Mutational analysis of a 91-residue minibinder against a DUF6941 family protein from Solirubrobacterales

Target sequence: MNVDWVIPCRYVEVHDNLGSMIGAGIDTFWIPELPAPLQVMLAVRLSATGEELAPGIQHVLRTLVTDPHGEVVFEAQMEFEADAESSQAEWLNSMVMPTVVQFEASEAGTYQLEQSVDGNSQSIPLHVVEGAPE
Starting binder sequence: MKRRIKRKVKKEELEKYLRELSEELSDVPADRRIRIRQRIRLGGKIPLNLRLIYEVPARQVLSQLEALKKVFGIEKGKVVEIEIEDEIEED

Predicted complex (target, then binder):
């Protein structure tokens, strides 16, 4: 199973393996005063073969965020499997999965967010800036 | 003292669960790390059984759960089943 893309959003809601996204592509978070809590919603597109989505095949989507010094500030995993055999088993299957990242940002700088599934990963930067936009 | 709370919460009971958890967390130190395990069964074109495992400070537990409720569209009836286990770990 592969991570096709990871998109930070102001809001995401997943229905029927599809994402409804508002504010897709945000990459900069202006925080008036640090430390402060930061919450980021993500849309993650996964692609798989029908064999990979056969019932009983476990997959693990891991989310890792590191601060500008490389220290882990958030870690989560989502273990999942298909509940029933797909009628599209002979087709490459894809789905959008939501994730919610939440951590205390203690300093300004570039944080790294990594999404991985089955050893395949995508990494994106999250830029934290103290103050207000000019 | 370590405290473990295991609750199975149906979709219809999620708001009650969140209110009860809010009250229970009022006595927990804000920096206390809380481990959460959730089982969610999603319907759709590709039906999925999910198990989410994460750890957050107590002050962030409710906001994390509210955000997860939103991103999975729980209020819009696309979720077939929710089971929540929480564990409050005291150092």
């Amino acid at each position: 199973m592969n991570v096709d893309w990871v998109i930070p959003c102001r809001y995401v809601e997943v229905h029927d393996n599809l994402g409804s996204m508002i504010g897709a592509g945000i990459d900069t978070f202006w925080i008036p005063e640090l430390p402060a809590p930061l919450q980021v919603m993500l849309a993650v597109r996964l692609s798989a073969t029908g064999e990979e989505l056969a019932p009983g095949i476990q997959h693990v989507l891991r989310t890792l965020v590191t601060d500008p010094h490389g220290e882990v500030v958030f870690e989560a995993q989502m273990e999942f499997e298909a509940d029933a055999e797909s009628s599209q088993a002979e087709w490459l299957n894809s789905m959008v999965m939501p994730t919610v990242v939440q951590f205390e940002a203690s300093e300004a700088g570039t944080y790294q967010l990594e999404q991985s599934v089955d050893g395949n990963s995508q990494s994106i930067p999250l830029h934290v800036v103290e103050g207000a936009p000019e | 003292m370590k405290r473990r709370i295991k609750r199975k919460v149906k979709k219809e009971e999620l708001e009650k669960y969140l209110r009860e958890l809010s009250e229970e967390l009022s006595d927990v130190p804000a920096d206390r790390r809380i481990r959460i395990r959730q089982r969610i069964r999603l319907g759709g074109k590709i039906p999925l059984n999910l198990r989410l495992i994460y750890e957050v400070p107590a002050r962030q537990v409710l906001s994390q759960l509210e955000a997860l409720k939103k991103v999975f569209g729980i209020e819009k009836g696309k979720v077939v089943e929710i089971e929540i286990e929480d564990e409050i770990e005291e150092d």

All structures described here were computed models, and every reported effect on binding came from a computational interface score, not from an experiment. Residues were numbered sequentially along each chain.

The target site combined a hydrophobic surface (M78, F80, M95, M97, P98, V100) with acidic residues (E75, E79, E81, D83). In the starting model, binder strand 3 ran along target residues 75 to 83, pairing backbone to backbone through N49, R51 and I53. Binder helix 2 covered the surface around target V12, M41, P98 and V100, mainly through V71. The loop before strand 3, residues 44 to 47, reached target D16, N17 and D83.

Each mutant was compared with the parent sequence, the best design up to that point. A mutant became the new parent only when it was predicted to bind better; otherwise its mutations were dropped.

1. The first mutant carried I46->E in the loop and L52->I in strand 3, and its predicted binding was weaker. I46 had lain against target L53 and M95, with its backbone hydrogen-bonded to target N17. E46 kept a hydrogen bond to N17 but otherwise touched only target L92, while I52 still covered target M78. The likely reason is that a charged side chain poorly replaced a hydrophobic one at position 46.

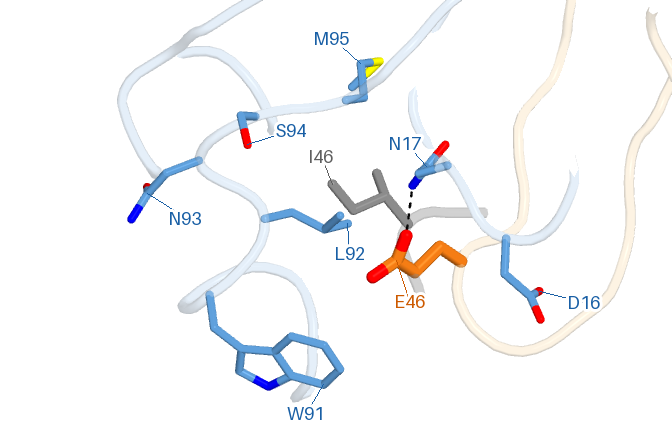
Close-up of I46->E, with the old side chain in gray, the new one in orange and target residues, including N17, L92 and M95, in blue. Each close-up shows one of several predicted models, with close polar atoms joined by dashes; some don't hold up in repeat predictions, and the text doesn't count them.

2. K70->Y and V71->M, neighbors in helix 2, were introduced together, and the mutant was expected to be a weaker binder. Y70 still lay against target Y11. M71 kept V71's contacts with target V12, M41, P98 and V100, kept its backbone pairing with V14, and added T99. The mutated positions therefore did not explain the result, although binder L50 lost target F80 and the Q60 backbone lost its hydrogen bond to target Q102.

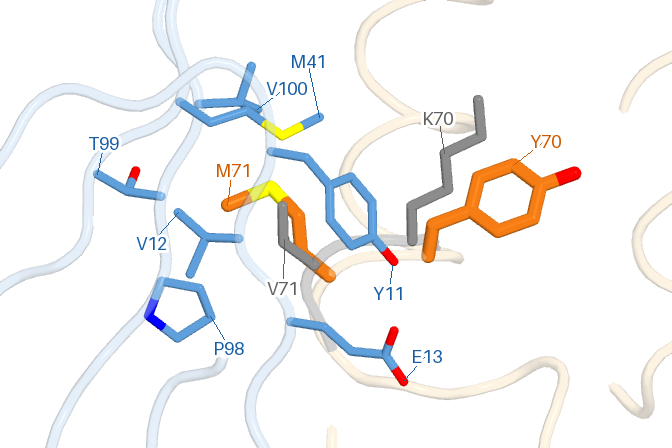
Close-up of K70->Y and V71->M beside target Y11, V12, M41, P98 and V100.

3. The mutant with I46->H in the loop and L48->I in strand 3 scored far below the parent sequence. H46 came only loosely near target N17 and D83, losing the hydrophobic contact with L53 and M95. I48 likewise gave up L48's contacts with target M95 and M97. The loss of hydrophobic contact at both positions probably contributed, but the two mutations could not be separated.

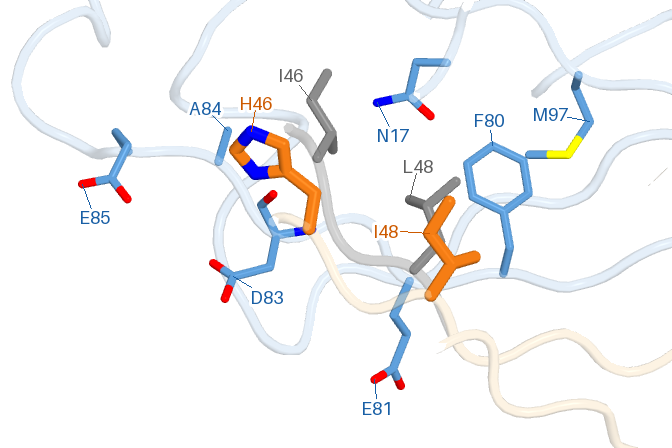
Close-up of I46->H and L48->I near target N17, F80, D83 and M97.

4. L50->F and I53->E, both in strand 3, were computed to be unfavorable together. F50 still covered target M78, F80 and M97, and E53 kept the backbone pairing with target Q77. The only recorded losses lay in the loop, where the K45 backbone released target N17 and I46 left M95. The contacts at the mutated positions did not account for the drop.

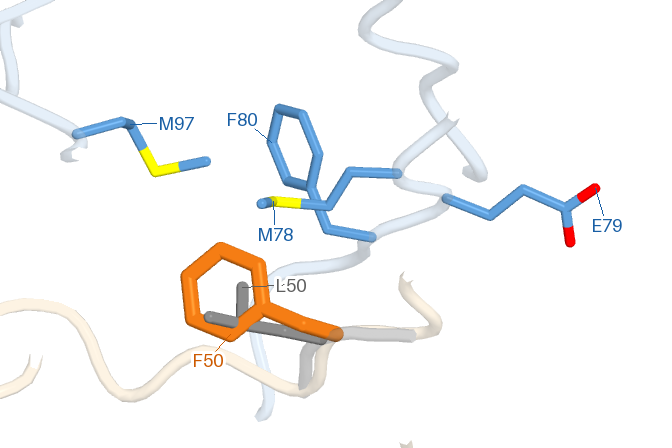
Close-up of L50->F against target M78, F80 and M97.

5. K45->R in the loop, combined with R59->M in helix 2, left predicted binding essentially unchanged. The K45 backbone had been hydrogen-bonded to target D16 and N17; R45 kept only N17, but its side chain gained a hydrogen bond to the backbone of target S94. M59 lost the salt bridge that R59 had formed with target E104. Gain and loss may have offset each other.

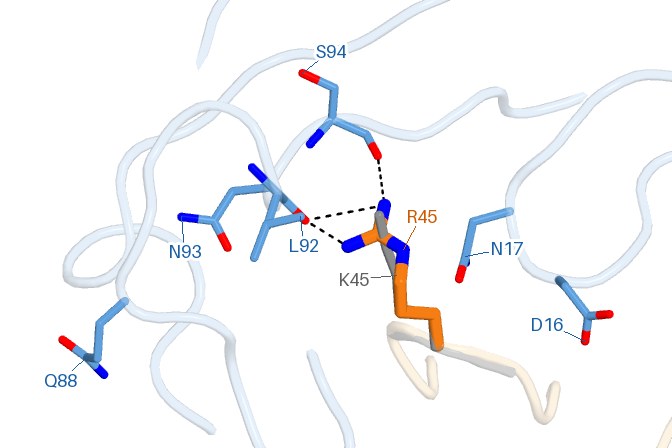
Close-up of K45->R near target D16, N17 and S94.

6. L50->I in strand 3 and K78->D in the loop after helix 2 were predicted to stabilize the complex, and this mutant became the parent sequence. I50 touched the same target residues as L50: M78, F80 and M97. K78 had only lain against target H15, whereas D78 also formed a hydrogen bond with it. That added polar contact may have helped, but L50->I could not be excluded as the source.

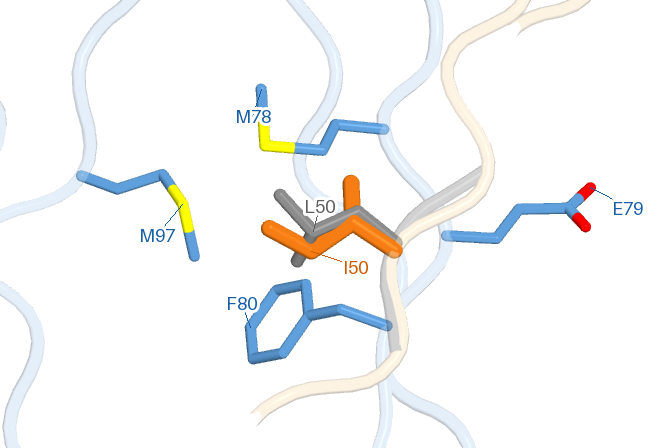
Close-up of L50->I against target M78, F80 and M97.

7. P47->S in the loop and F72->Q in helix 2 gave a mutant that scored level with the parent sequence. S47 preserved the backbone pairing with target D83. Q72 made only slight contact with target V14 and P98, where F72 had covered P98. Binder K76 also lost its salt bridge with target E13, and D78 its hydrogen bond to H15. Why these losses carried no predicted penalty was not clear from the contacts.

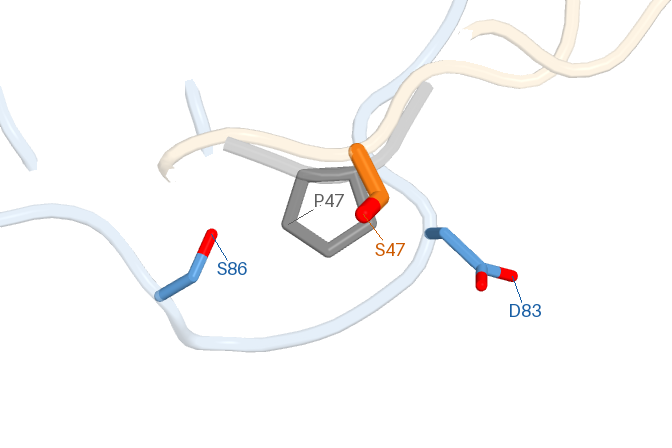
Close-up of P47->S near target D83 and S86.

8. With R51->Q and E55->Q, both in strand 3, the mutant was computed to be neither more nor less favorable. R51 had paired with target E79 through its backbone and formed a salt bridge with its side chain. Q51 kept the pairing and replaced the salt bridge with a hydrogen bond, which may have been an adequate substitute. Residue 55 lay only at the margin of target E75 before and after.

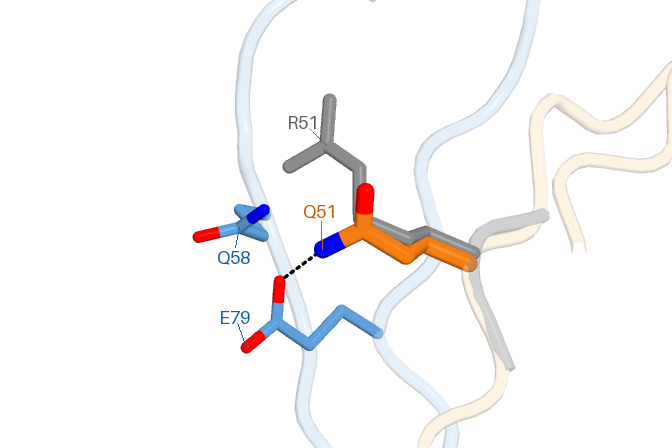
Close-up of R51->Q near target Q58 and E79.

9. I50->Y in strand 3 and V71->Q in helix 2 were predicted to destabilize the complex severely. The model no longer placed either residue reliably against the target, so no new contacts could be read. In the parent sequence, I50 had covered target M78, F80 and M97, and V71 had covered V12, M41, P98 and V100. A polar amide was probably a poor fit for the surroundings of V71, but the share of each mutation remained unknown.

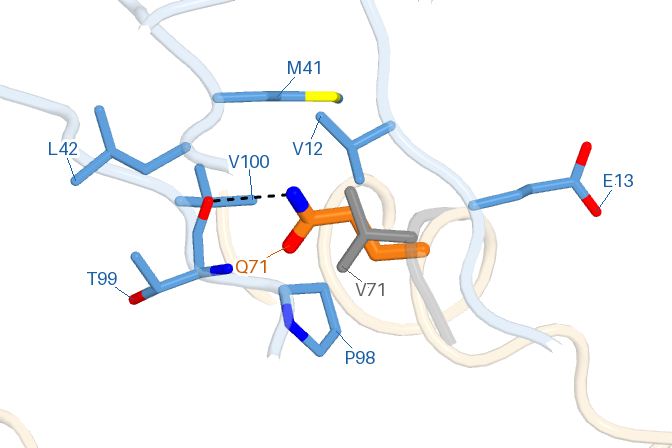
Close-up of V71->Q near target V12, M41, P98 and V100.

10. Q60->M and A67->T in helix 2 produced no appreciable change in predicted binding. M60 kept the backbone hydrogen bond to target Q102 and extended its contacts to P37, F103 and E104. T67 still lay against target V100, reached M41 and hydrogen-bonded to Q39. Binder K70, however, lost target Y11. More contacts did not translate into a better score.

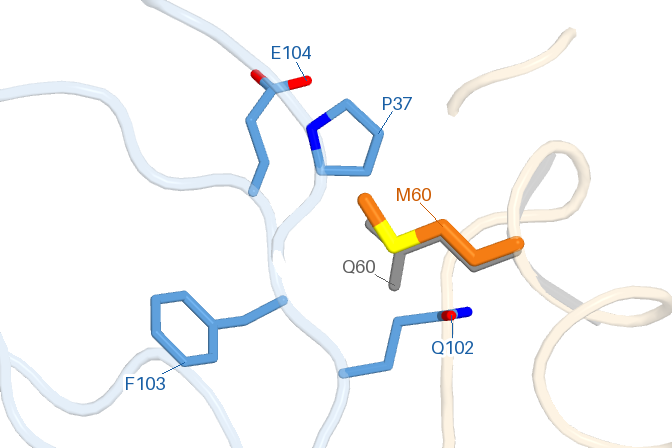
Close-up of Q60->M near target P37, Q102, F103 and E104.

11. The mutant with K45->G in the loop and L48->I in strand 3 scored below the parent sequence. G45 lost the backbone hydrogen bonds to target D16 and N17. I48 kept target M95 and added F80 and A82, but binder I46 left M95 and the S63 backbone released target Q39. The weakened loop contacts may have outweighed what I48 gained.

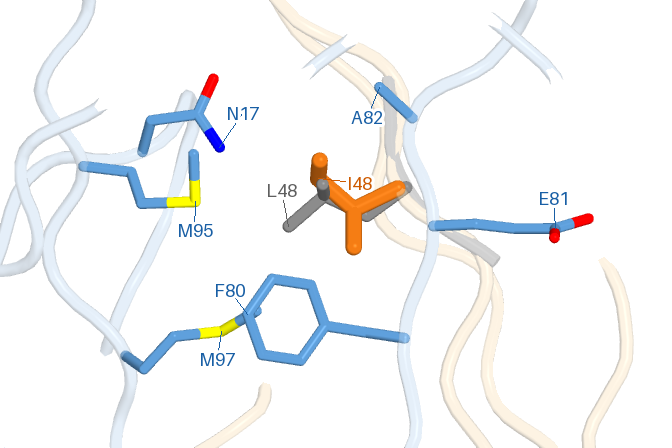
Close-up of L48->I near target F80, A82, M95 and M97.

12. R51->K and I53->V, both in strand 3, left the predicted strength about where it was. K51 lost the salt bridge with target E79 but kept the backbone pairing, and V53 kept its own with target Q77. The preserved pairing probably mattered more than the exact side chains.

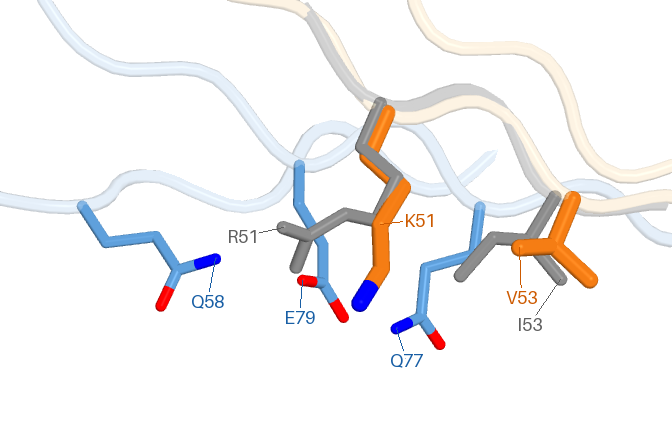
Close-up of R51->K and I53->V near target Q58, Q77 and E79.

13. L48->F and V56->N in strand 3 yielded a mutant expected to be a weaker binder. F48 reached far more of the target than L48 had, touching F80, E81, A82, L92, M95 and M97. Yet the K45 backbone lost target D16 and N17, and the I46 backbone lost N17. The larger aromatic ring may have disturbed the adjoining loop. N56, like V56, sat at the edge of the interface.

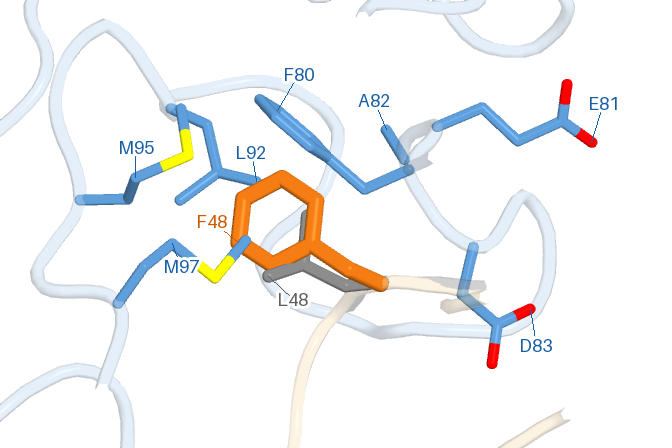
Close-up of L48->F near target F80, A82, L92, M95 and M97.

14. G44->H in the loop and A67->W in helix 2 were computed to be strongly unfavorable. Neither new side chain was placed reliably. G44 had sat loosely near target D16 and N17, while A67 had lain against V100. Tryptophan was probably too large for the space that alanine had occupied, though G44->H may also have contributed.

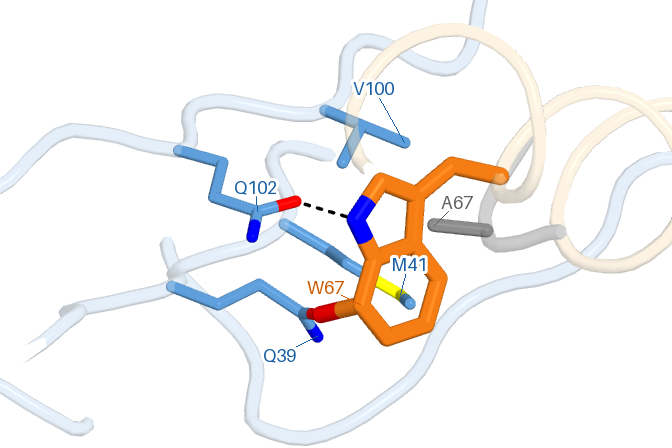
Close-up of A67->W near target Q39, M41, V100 and Q102.

15. K45->G, this time with I53->L in strand 3, scored on a par with the parent sequence. G45 again lost the backbone hydrogen bonds to target D16 and N17, while L53 kept its backbone pairing with Q77. Losing those loop bonds was thus not enough, in this pairing, to lower the prediction.

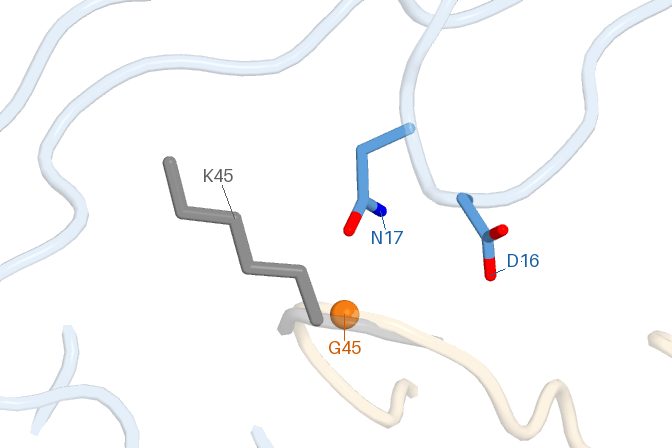
Close-up of K45->G near target D16 and N17.

16. R59->P and Q60->R in helix 2 had a neutral predicted effect. P59 lost the salt bridge with target E104. R60 kept the backbone hydrogen bond to target Q102 and also touched P37, while binder Q64 gained a hydrogen bond to Q102. These additions may have compensated for the lost charge pair.

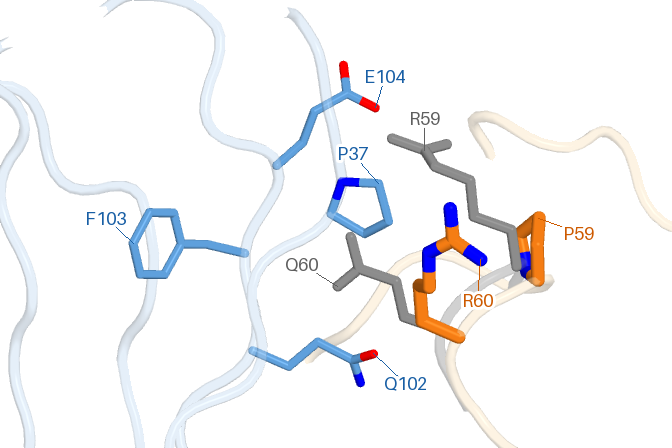
Close-up of R59->P and Q60->R near target P37, Q102, F103 and E104.

17. K45->R in the loop was combined with D86->L in strand 4, and predicted binding was stronger; this mutant became the parent sequence. The R45 side chain hydrogen-bonded to the backbone of target S94, and its own backbone kept D16 but lost N17. Position 86 had no steady target contact before or after, so the contacts did not show how D86->L might have acted. The gain could not be assigned to either mutation.

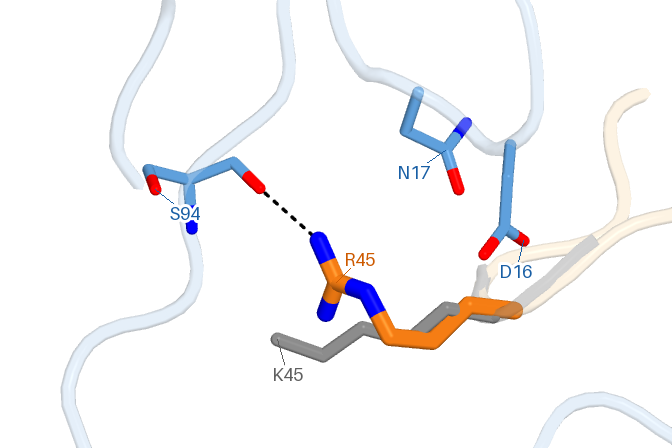
Close-up of K45->R near target D16, N17 and S94.

18. N49->D and R51->Q in strand 3 made no real difference to the computed score. D49 kept the backbone pairing with target E81 but brought a negative charge close to target D83. Q51 kept its pairing with E79. Any repulsion at D83 was apparently small or offset, perhaps by the contact that binder I50 regained with target F80.

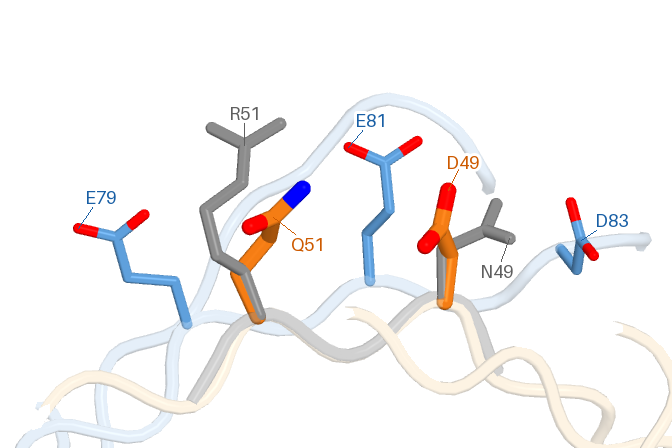
Close-up of N49->D and R51->Q near target E79, E81 and D83.

19. I53->T and E55->K, again in strand 3, gave a mutant predicted to bind about as well as the parent sequence. T53 kept the backbone pairing with target Q77, and K55 remained at the margin of E75. The R45 backbone regained target N17, without a visible benefit.

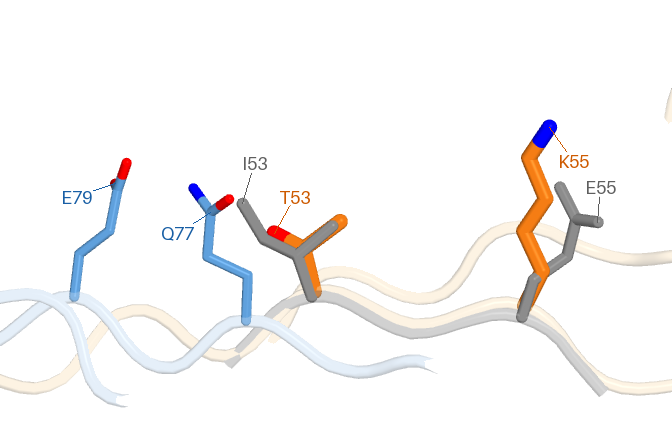
Close-up of I53->T and E55->K near target Q77 and E79.

The best design was therefore the mutant from paragraph 17, carrying K45->R, L50->I, K78->D and D86->L. It scored far above the starting design.

Final binder sequence: MKRRIKRKVKKEELEKYLRELSEELSDVPADRRIRIRQRIRLGGRIPLNIRLIYEVPARQVLSQLEALKKVFGIEKGDVVEIEIELEIEED

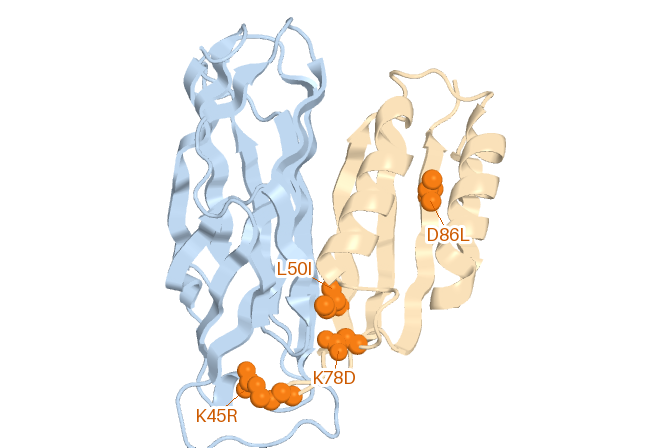
The whole final complex, with the target in pale blue, the binder in pale orange and the side chains that differ from the start as orange spheres.

Overall, the predictions favored a binder that covered the target's hydrophobic surface and paired with its acidic strand through the backbone. Position 46 appeared to need a hydrophobic side chain, since both E and H accompanied losses. Leucine was favored at 48, where I and F fell short in every combination tried. At 50, isoleucine belonged to a predicted improvement, whereas the aromatic residues F and Y came with losses. In helix 2, valine remained the best choice at 71, and position 67 accepted threonine but probably not tryptophan.

Positions 49, 51 and 53 mattered mainly for backbone pairing, and most substitutions there were neutral; I53->E appeared only in a weaker mutant. The salt bridge from R59 to target E104 seemed dispensable. Arginine at 45 and aspartate at 78, near target H15, were favored, although each arrived with a second mutation. The predictions advised against charge at 46, bulk at 67 and polar groups at 71, with the reservation that no mutation was tested alone.